# Reshaping an antibody Fv against a Neisseriaceae HMA domain

The binder covered a surface of β-strands and a neighbouring helix on an HMA domain-containing protein from Neisseriaceae. The strands exposed hydrophobic side chains among polar ones, while the helix presented alanines and charged residues.

Target: MSQSKMTITGLSNKADADKVAENTASVVGVKFVNVNYEQGFAIITHGDDFDAEAFKAAVNNLGFTAA

Starting Fv: VH: EVKLQESGAELVKPGASVKLSCKASGYIDDHRIIDWVKQRPGQGLEWIGNITFKFDVTNYNEKFKNKATLTVDTSSSTAYMQLSSLTSDDSAVYYCARLPGFFDESDDDDSDFWGQGTSVTVSS VL: DIVMTQSQKFMSTSVGDRVSITCKASQNFGPYFSWYQQKPGKSPKPLIYWGFIRHTGVPDRFTGSRSGTDFTLTISNVQSEDLADYFCEQMSFQNFTFGAGTKLELK

The two are predicted to dock like this:
Amino acid sequence: MSQSKMTITGLSNKADADKVAENTASVVGVKFVNVNYEQGFAIITHGDDFDAEAFKAAVNNLGFTAA
Amino acid sequence: EVKLQESGAELVKPGASVKLSCKASGYIDDHRIIDWVKQRPGQGLEWIGNITFKFDVTNYNEKFKNKATLTVDTSSSTAYMQLSSLTSDDSAVYYCARLPGFFDESDDDDSDFWGQGTSVTVSS
Amino acid sequence: DIVMTQSQKFMSTSVGDRVSITCKASQNFGPYFSWYQQKPGKSPKPLIYWGFIRHTGVPDRFTGSRSGTDFTLTISNVQSEDLADYFCEQMSFQNFTFGAGTKLELK
């Protein structure tokens, strides 16, 4: 099990962070998503099969920007 | 196997500070998160916050932002929690834990997911 | 914050029974929901994560389920070693919260 850190811009409040966590939970390999809206990043706990591009796409589809 | 070994019991006076430790060893990589949880006698559990070793990232329960300070020493694989301005409400058992406790390649049947707890007693 | 309510503080049972421990969330949230077991004088142990996935080493007589904001831990064929406190927890909104616990006791 590994962790990745991903920058997310456009987060304004806890509700935005919750949307990200909720809508990325089904991405392949995701075990847990901890979102810090104040500093604009996510810490993703994931397996070796983590689909980082699918994660980014899910965040982008919410109107935020993942890098 | 992952081991979580917490520091010994503390008896402290009101207004003092205390620094608790949790040695988190046995990982096959450097990816470690430690959560801290408070349990008052006969009460439920309260999440205080967590810290990553790799990214130097902390997250706090707002209730504890002015009470607890979480740090790590990567070279000793030890997480710390300092509790400041102690009152009787701070008397509790404090656990370090891996929430929710994912079992992975670092783990076996003898791995720790919660430390044994550190009792802090604030006496006036 | 999401309030997790375990309405029954105590539940009495007998060995071999089937019991259900409930937890209700104050609002809907994502999948990050867990159950823990704690025996007197011991640290909590993980039982179930993400509502229904058993932690490694947990007997299959423990099952978790969810209906909306209602969460259930079911213990079939209760054994004497299952007498403990059971806590639910949500790990959403970057502020994890626990239920107050349900103590499972023998009649």

Nothing was tested at the bench: all structures and effects on binding were model predictions. Residues are numbered sequentially along each chain, not by an antibody scheme.

At the start, the heavy chain lay over the target's N-terminus and Ile43, the light chain reached the helix, and both met around target Phe32. Each round was compared with the best design so far, called the reference.

## 1. Heavy-chain P100L

Pro100, in CDR-H3, had no lasting contact with the target. With leucine there, the design underperformed in silico. Leu100 reached target Phe32, but heavy-chain Phe102 lost its packing against target Met1, Lys31 and Phe32. The proline may have held the loop in a useful shape.

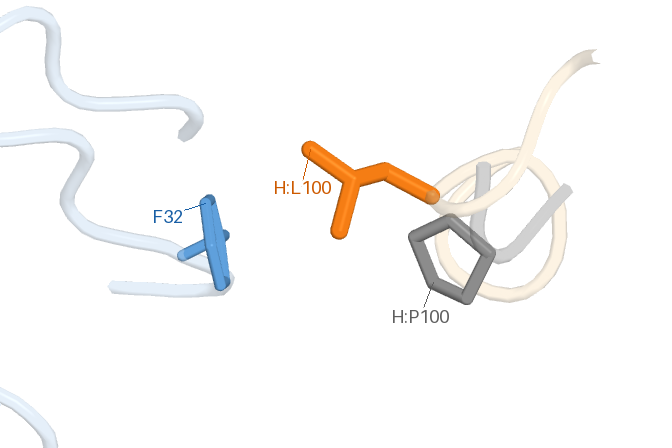
Heavy-chain P100L beside target Phe32, with the old side chain gray, the new one orange and target residues blue. Throughout, dashed lines are the polar contacts of just the one model drawn; the text goes by what most predictions agree on, which may be fewer bonds.

## 2. Heavy-chain N50A

Asn50 of CDR-H2 grazed target Asn34. Trimming it to alanine was expected to hurt binding. Ala50 made no stable contact, and despite some gains elsewhere, light-chain Pro31 and Met91 left target Ala25 and Phe32, respectively. The asparagine perhaps influenced how both chains were seated.

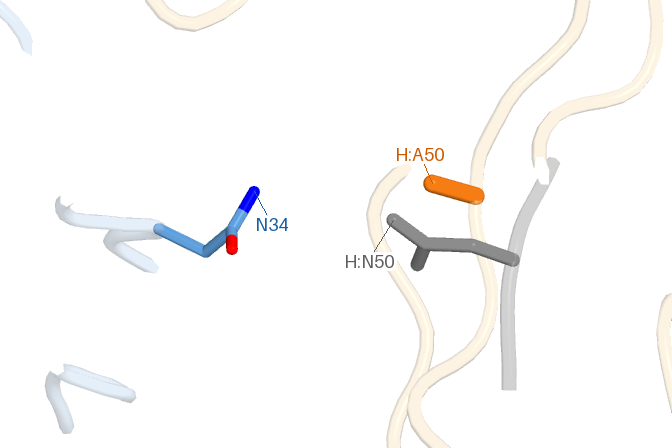
Heavy-chain N50A with target Asn34.

## 3. Heavy-chain I33L and K54N, light-chain S92Y

Ile33 (CDR-H1) rested on target Gln3, which Lys54 (CDR-H2) brushed, while Ser92 (CDR-L3) skimmed target Asp18. Together the swaps underperformed badly in silico. The Fv could not be placed reliably, so contacts offered no explanation.

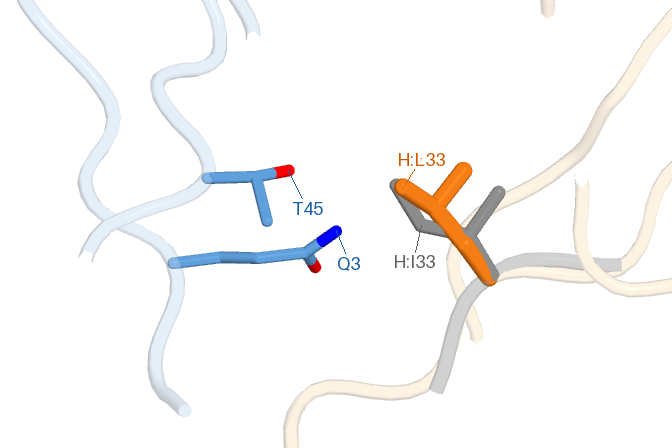
Heavy-chain I33L near target Gln3 and Thr45, with the variant laid onto the earlier design's pose.

## 4. Light-chain F93M

Phe93 in CDR-L3 leaned on Asp18 of the target helix. Methionine outperformed it in silico, and this design became the reference. Met93 contacted target Ala17, Asp18, Ala21, Asn34 and Val35, and its backbone hydrogen-bonded to Asp18. A slimmer side chain probably fitted between helix and strand better than the rigid ring.

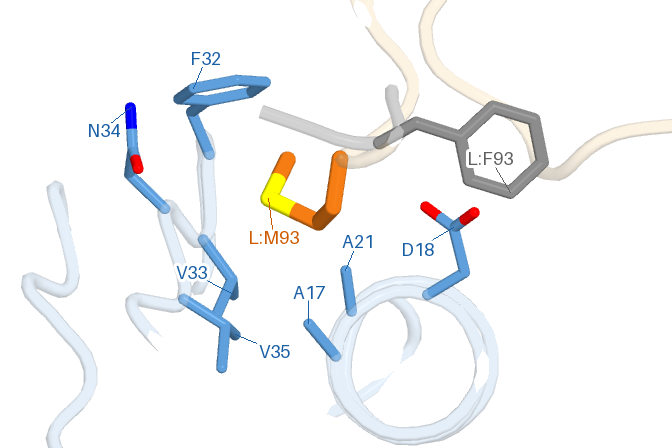
Light-chain F93M among target Ala17, Asp18, Ala21, Asn34 and Val35.

## 5. Light-chain S92F

Ser92, lightly touching target Asp18, was now changed alone. The swap was expected to hurt severely. Phe92 lay against target Asp18 and Glu22, while neighbouring light-chain Met93 lost its backbone hydrogen bond to Asp18 and its contact with target Asn34. A bulky nonpolar ring seemed a poor partner for this acidic patch.

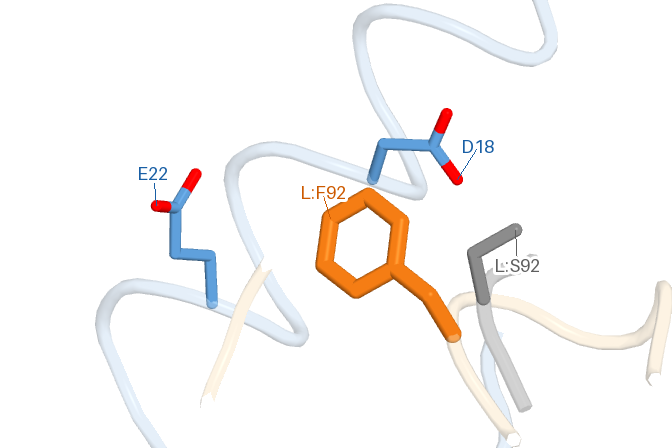
Light-chain S92F with target Asp18 and Glu22.

## 6. Light-chain F29K

Phe29 of CDR-L1 made only glancing contact with target Glu22. Lysine underperformed by a wide margin in silico, and no dependable binding geometry emerged. Although a positive charge might seem suited to glutamate, the ring may have been needed to support its own loop.

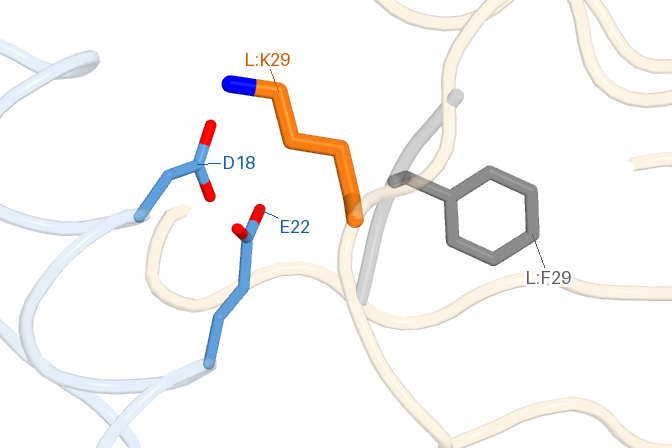
Light-chain F29K near target Asp18 and Glu22, with the variant superposed on the earlier design's pose.

## 7. Light-chain F96S

Phe96 in CDR-L3 sat against target Phe32. Replacing it with serine was expected to hurt. Ser96 had no persistent target contact, and light-chain Met93 lost its hold on target Asp18. Removing the ring likely opened a gap in the hydrophobic cluster around Phe32.

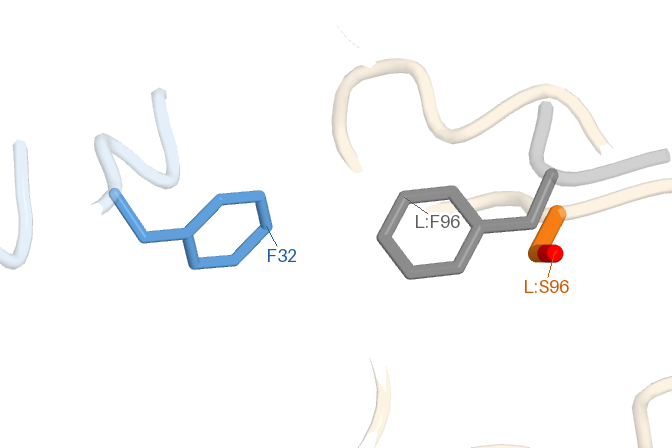
Light-chain F96S beside target Phe32.

## 8. Heavy-chain T52Y and F102G, light-chain S92F

Thr52 (CDR-H2) brushed target Gln3 and Ile43, Phe102 (CDR-H3) covered target Met1, Lys31 and Phe32, and Ser92 grazed target Asp18. In silico, the trio greatly underperformed the reference. Tyr52 packed against Gln3 and Ile43, but Gly102 kept no regular contact and Phe92 scarcely reached target Glu22. S92F had already fared poorly alone, though each swap's share here remained unknown.

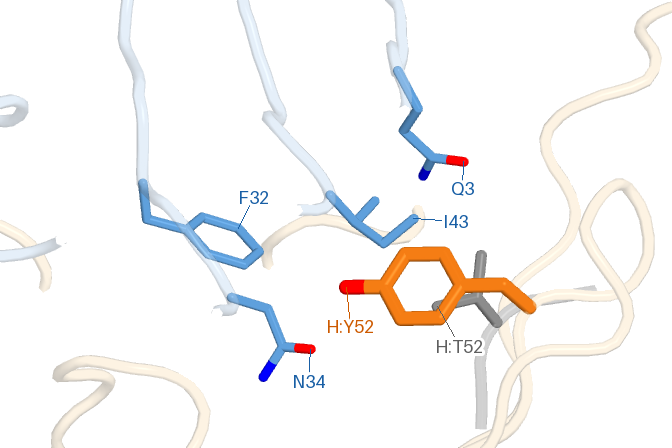
Heavy-chain T52Y with target Gln3, Phe32, Asn34 and Ile43.

## 9. Heavy-chain T52S, F55H and F102W

Thr52 and Phe102 began with those same contacts, and Phe55 (CDR-H2) spread across target Gln3, Ser4, Lys5 and Ile43. This combination was expected to hurt a great deal. Ser52 fell out of contact, His55 retained only Lys5, and Trp102 lay on target Phe32 and Asn34. Thinner CDR-H2 packing was one plausible cause, inseparable here from the larger ring in CDR-H3.

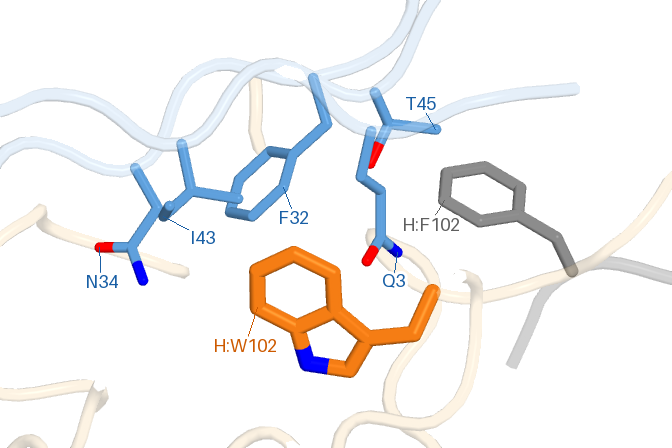
Heavy-chain F102W near target Phe32, Asn34 and Thr45, with the old binder laid onto the new pose.

## 10. Heavy-chain F102L

Phe102, still on target Met1, Lys31 and Phe32, was swapped by itself. The leucine variant outperformed the reference in silico and replaced it. Leu102 kept those partners and added target Thr45. Heavy-chain Leu99 took over from Pro100 against target Phe32, although some packing on target Met1 and Gln3 was lost elsewhere. A smaller, still hydrophobic side chain apparently settled more easily onto the strands.

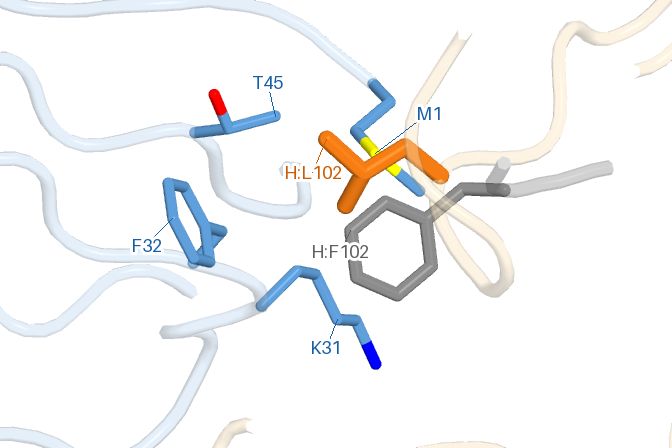
Heavy-chain F102L with target Met1, Lys31, Phe32 and Thr45.

## 11. Heavy-chain I33Y and T58I, light-chain N28S

All three touched the target only faintly: Ile33 at Gln3 and Thr45, Thr58 (CDR-H2) at Asn36, and Asn28 (CDR-L1) at Glu22. The design underperformed heavily in silico. Its placement was too uncertain to reveal a cause. Round 3 had also changed Ile33, but neither round isolated it.

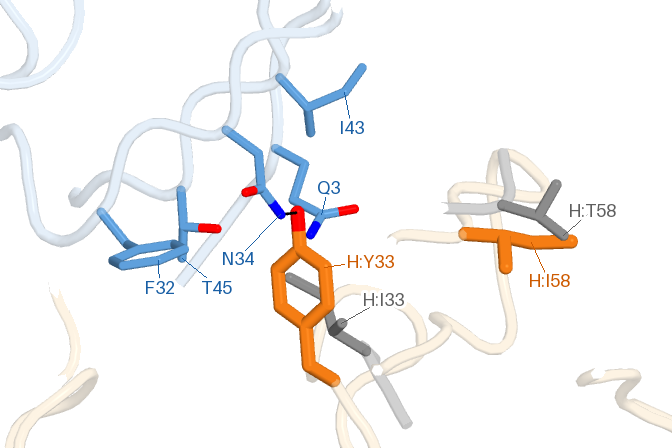
Heavy-chain I33Y and T58I with target Gln3, Phe32, Asn34, Ile43 and Thr45.

## 12. Heavy-chain T52G and F55Y, light-chain F29G

Thr52 skimmed target Gln3 and Ile43, Phe55 covered target Gln3 through Lys5 and Ile43, and Phe29 just reached target Glu22. These swaps were expected to hurt substantially. Tyr55 preserved the old ring's contacts, yet the Fv adopted a different pose. Two new glycines may have loosened their loops, though a cost from the tyrosine could not be excluded.

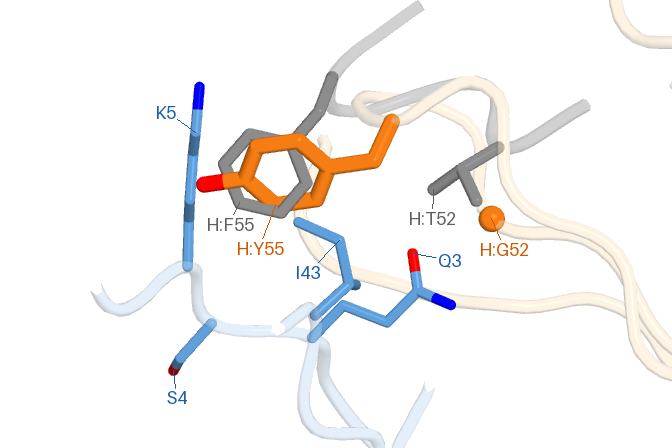
Heavy-chain F55Y and T52G with target Gln3, Ser4, Lys5 and Ile43.

## 13. Heavy-chain F55Q

Only Phe55 changed, at its seat on target Gln3, Ser4, Lys5 and Ile43. Glutamine underperformed sharply in silico. It held only Ile43, the pose shifted, and heavy-chain Asp29 and His31 let go of target Met1. The broad ring had probably anchored this edge of the interface in a way a flexible amide could not.

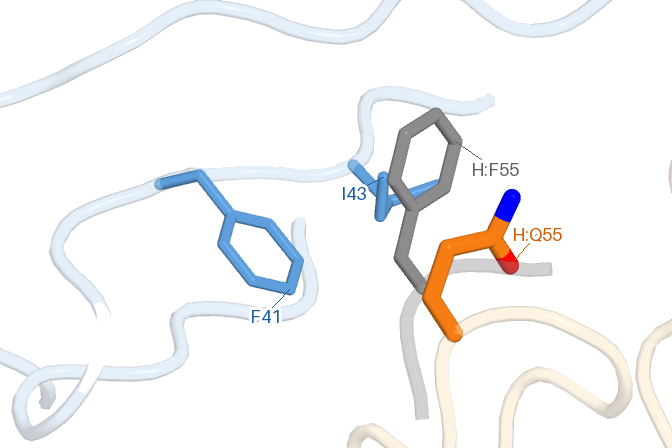
Heavy-chain F55Q near target Phe41 and Ile43, with the old binder superposed on the new pose.

## 14. Heavy-chain D30N and T52Y, light-chain M93S

Asp30 (CDR-H1) grazed target Met1 through Gln3, Thr52 brushed target Gln3 and Ile43, and Met93 lay between the target's helix and strand. The set was expected to help, and became the reference.

Asn30 remained marginal, while Tyr52 packed against target Gln3, Asn34 and Ile43. Ser93 hydrogen-bonded to target Asp18 and, through its backbone, to Asn34. Light-chain Asn28 also gained a hydrogen bond to target Glu22. Fuller strand coverage and polar pairing along the helix may both have contributed, but no single swap could be credited.

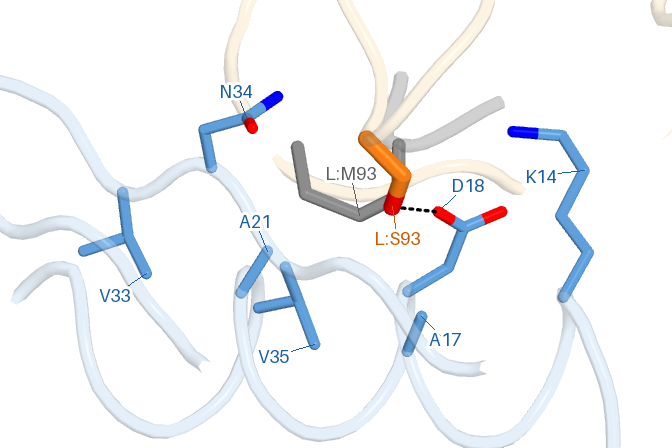
Light-chain M93S among target Lys14, Ala17, Asp18, Ala21 and Asn34.

## 15. Heavy-chain Y52L

Tyr52 spanned target Gln3, Asn34 and Ile43. Leucine in its place underperformed greatly in silico. It retained Asn34 and Ile43 but lost Gln3, and CDR-H1 contacts around target Met1 rearranged. The tyrosine's longer reach seemed important in this setting.

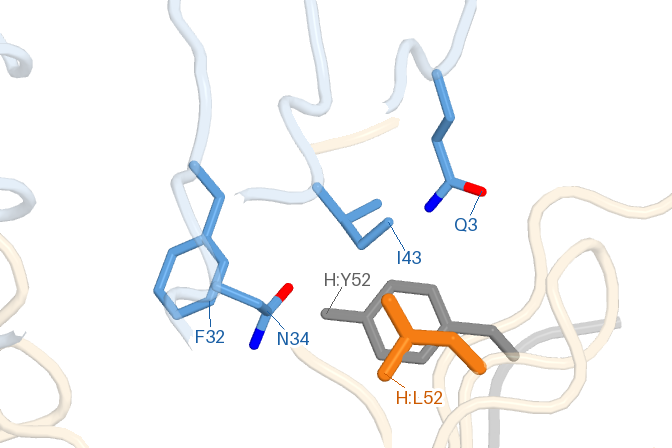
Heavy-chain Y52L with target Gln3, Phe32, Asn34 and Ile43.

## The resulting design

The best design came from round 14 and far outperformed the start in silico, with a confidently predicted interface. It carried heavy-chain D30N, T52Y and F102L, plus light-chain F93S, reached by way of methionine.

Final Fv: VH: EVKLQESGAELVKPGASVKLSCKASGYIDNHRIIDWVKQRPGQGLEWIGNIYFKFDVTNYNEKFKNKATLTVDTSSSTAYMQLSSLTSDDSAVYYCARLPGLFDESDDDDSDFWGQGTSVTVSS VL: DIVMTQSQKFMSTSVGDRVSITCKASQNFGPYFSWYQQKPGKSPKPLIYWGFIRHTGVPDRFTGSRSGTDFTLTISNVQSEDLADYFCEQMSSQNFTFGAGTKLELK

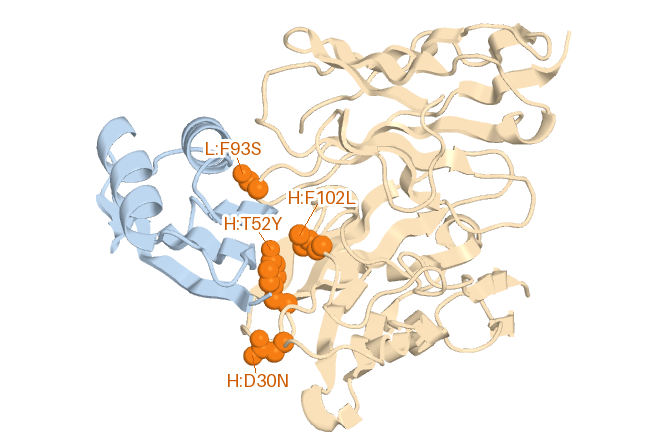
The final complex, with the target pale blue, the binder pale orange and side chains that differ from the start as orange spheres.

## What this target wants

On the strands, the predictions favored hydrophobic coverage. Heavy-chain Tyr52 and Phe55 supplied aromatic rings over target Gln3 and Ile43. Around target Phe32, leucine was preferred to phenylalanine at heavy-chain 102, alongside heavy-chain Leu99 and light-chain Tyr32 and Trp50.

Along the charged helix, the favored design used small polar residues: light-chain Ser92, Ser93 and Asn28 hydrogen-bonded to target Lys14, Asp18 and Glu22, respectively. Methionine also suited light-chain 93, where serine was tried only in combination.

The predictions argued against a bulky ring at light-chain 92, glutamine at heavy-chain 55 and leucine at heavy-chain 52. They also favored keeping light-chain Phe29 and Phe96 and heavy-chain Asn50 and Pro100, a reminder that a residue with little target contact is not necessarily free to change.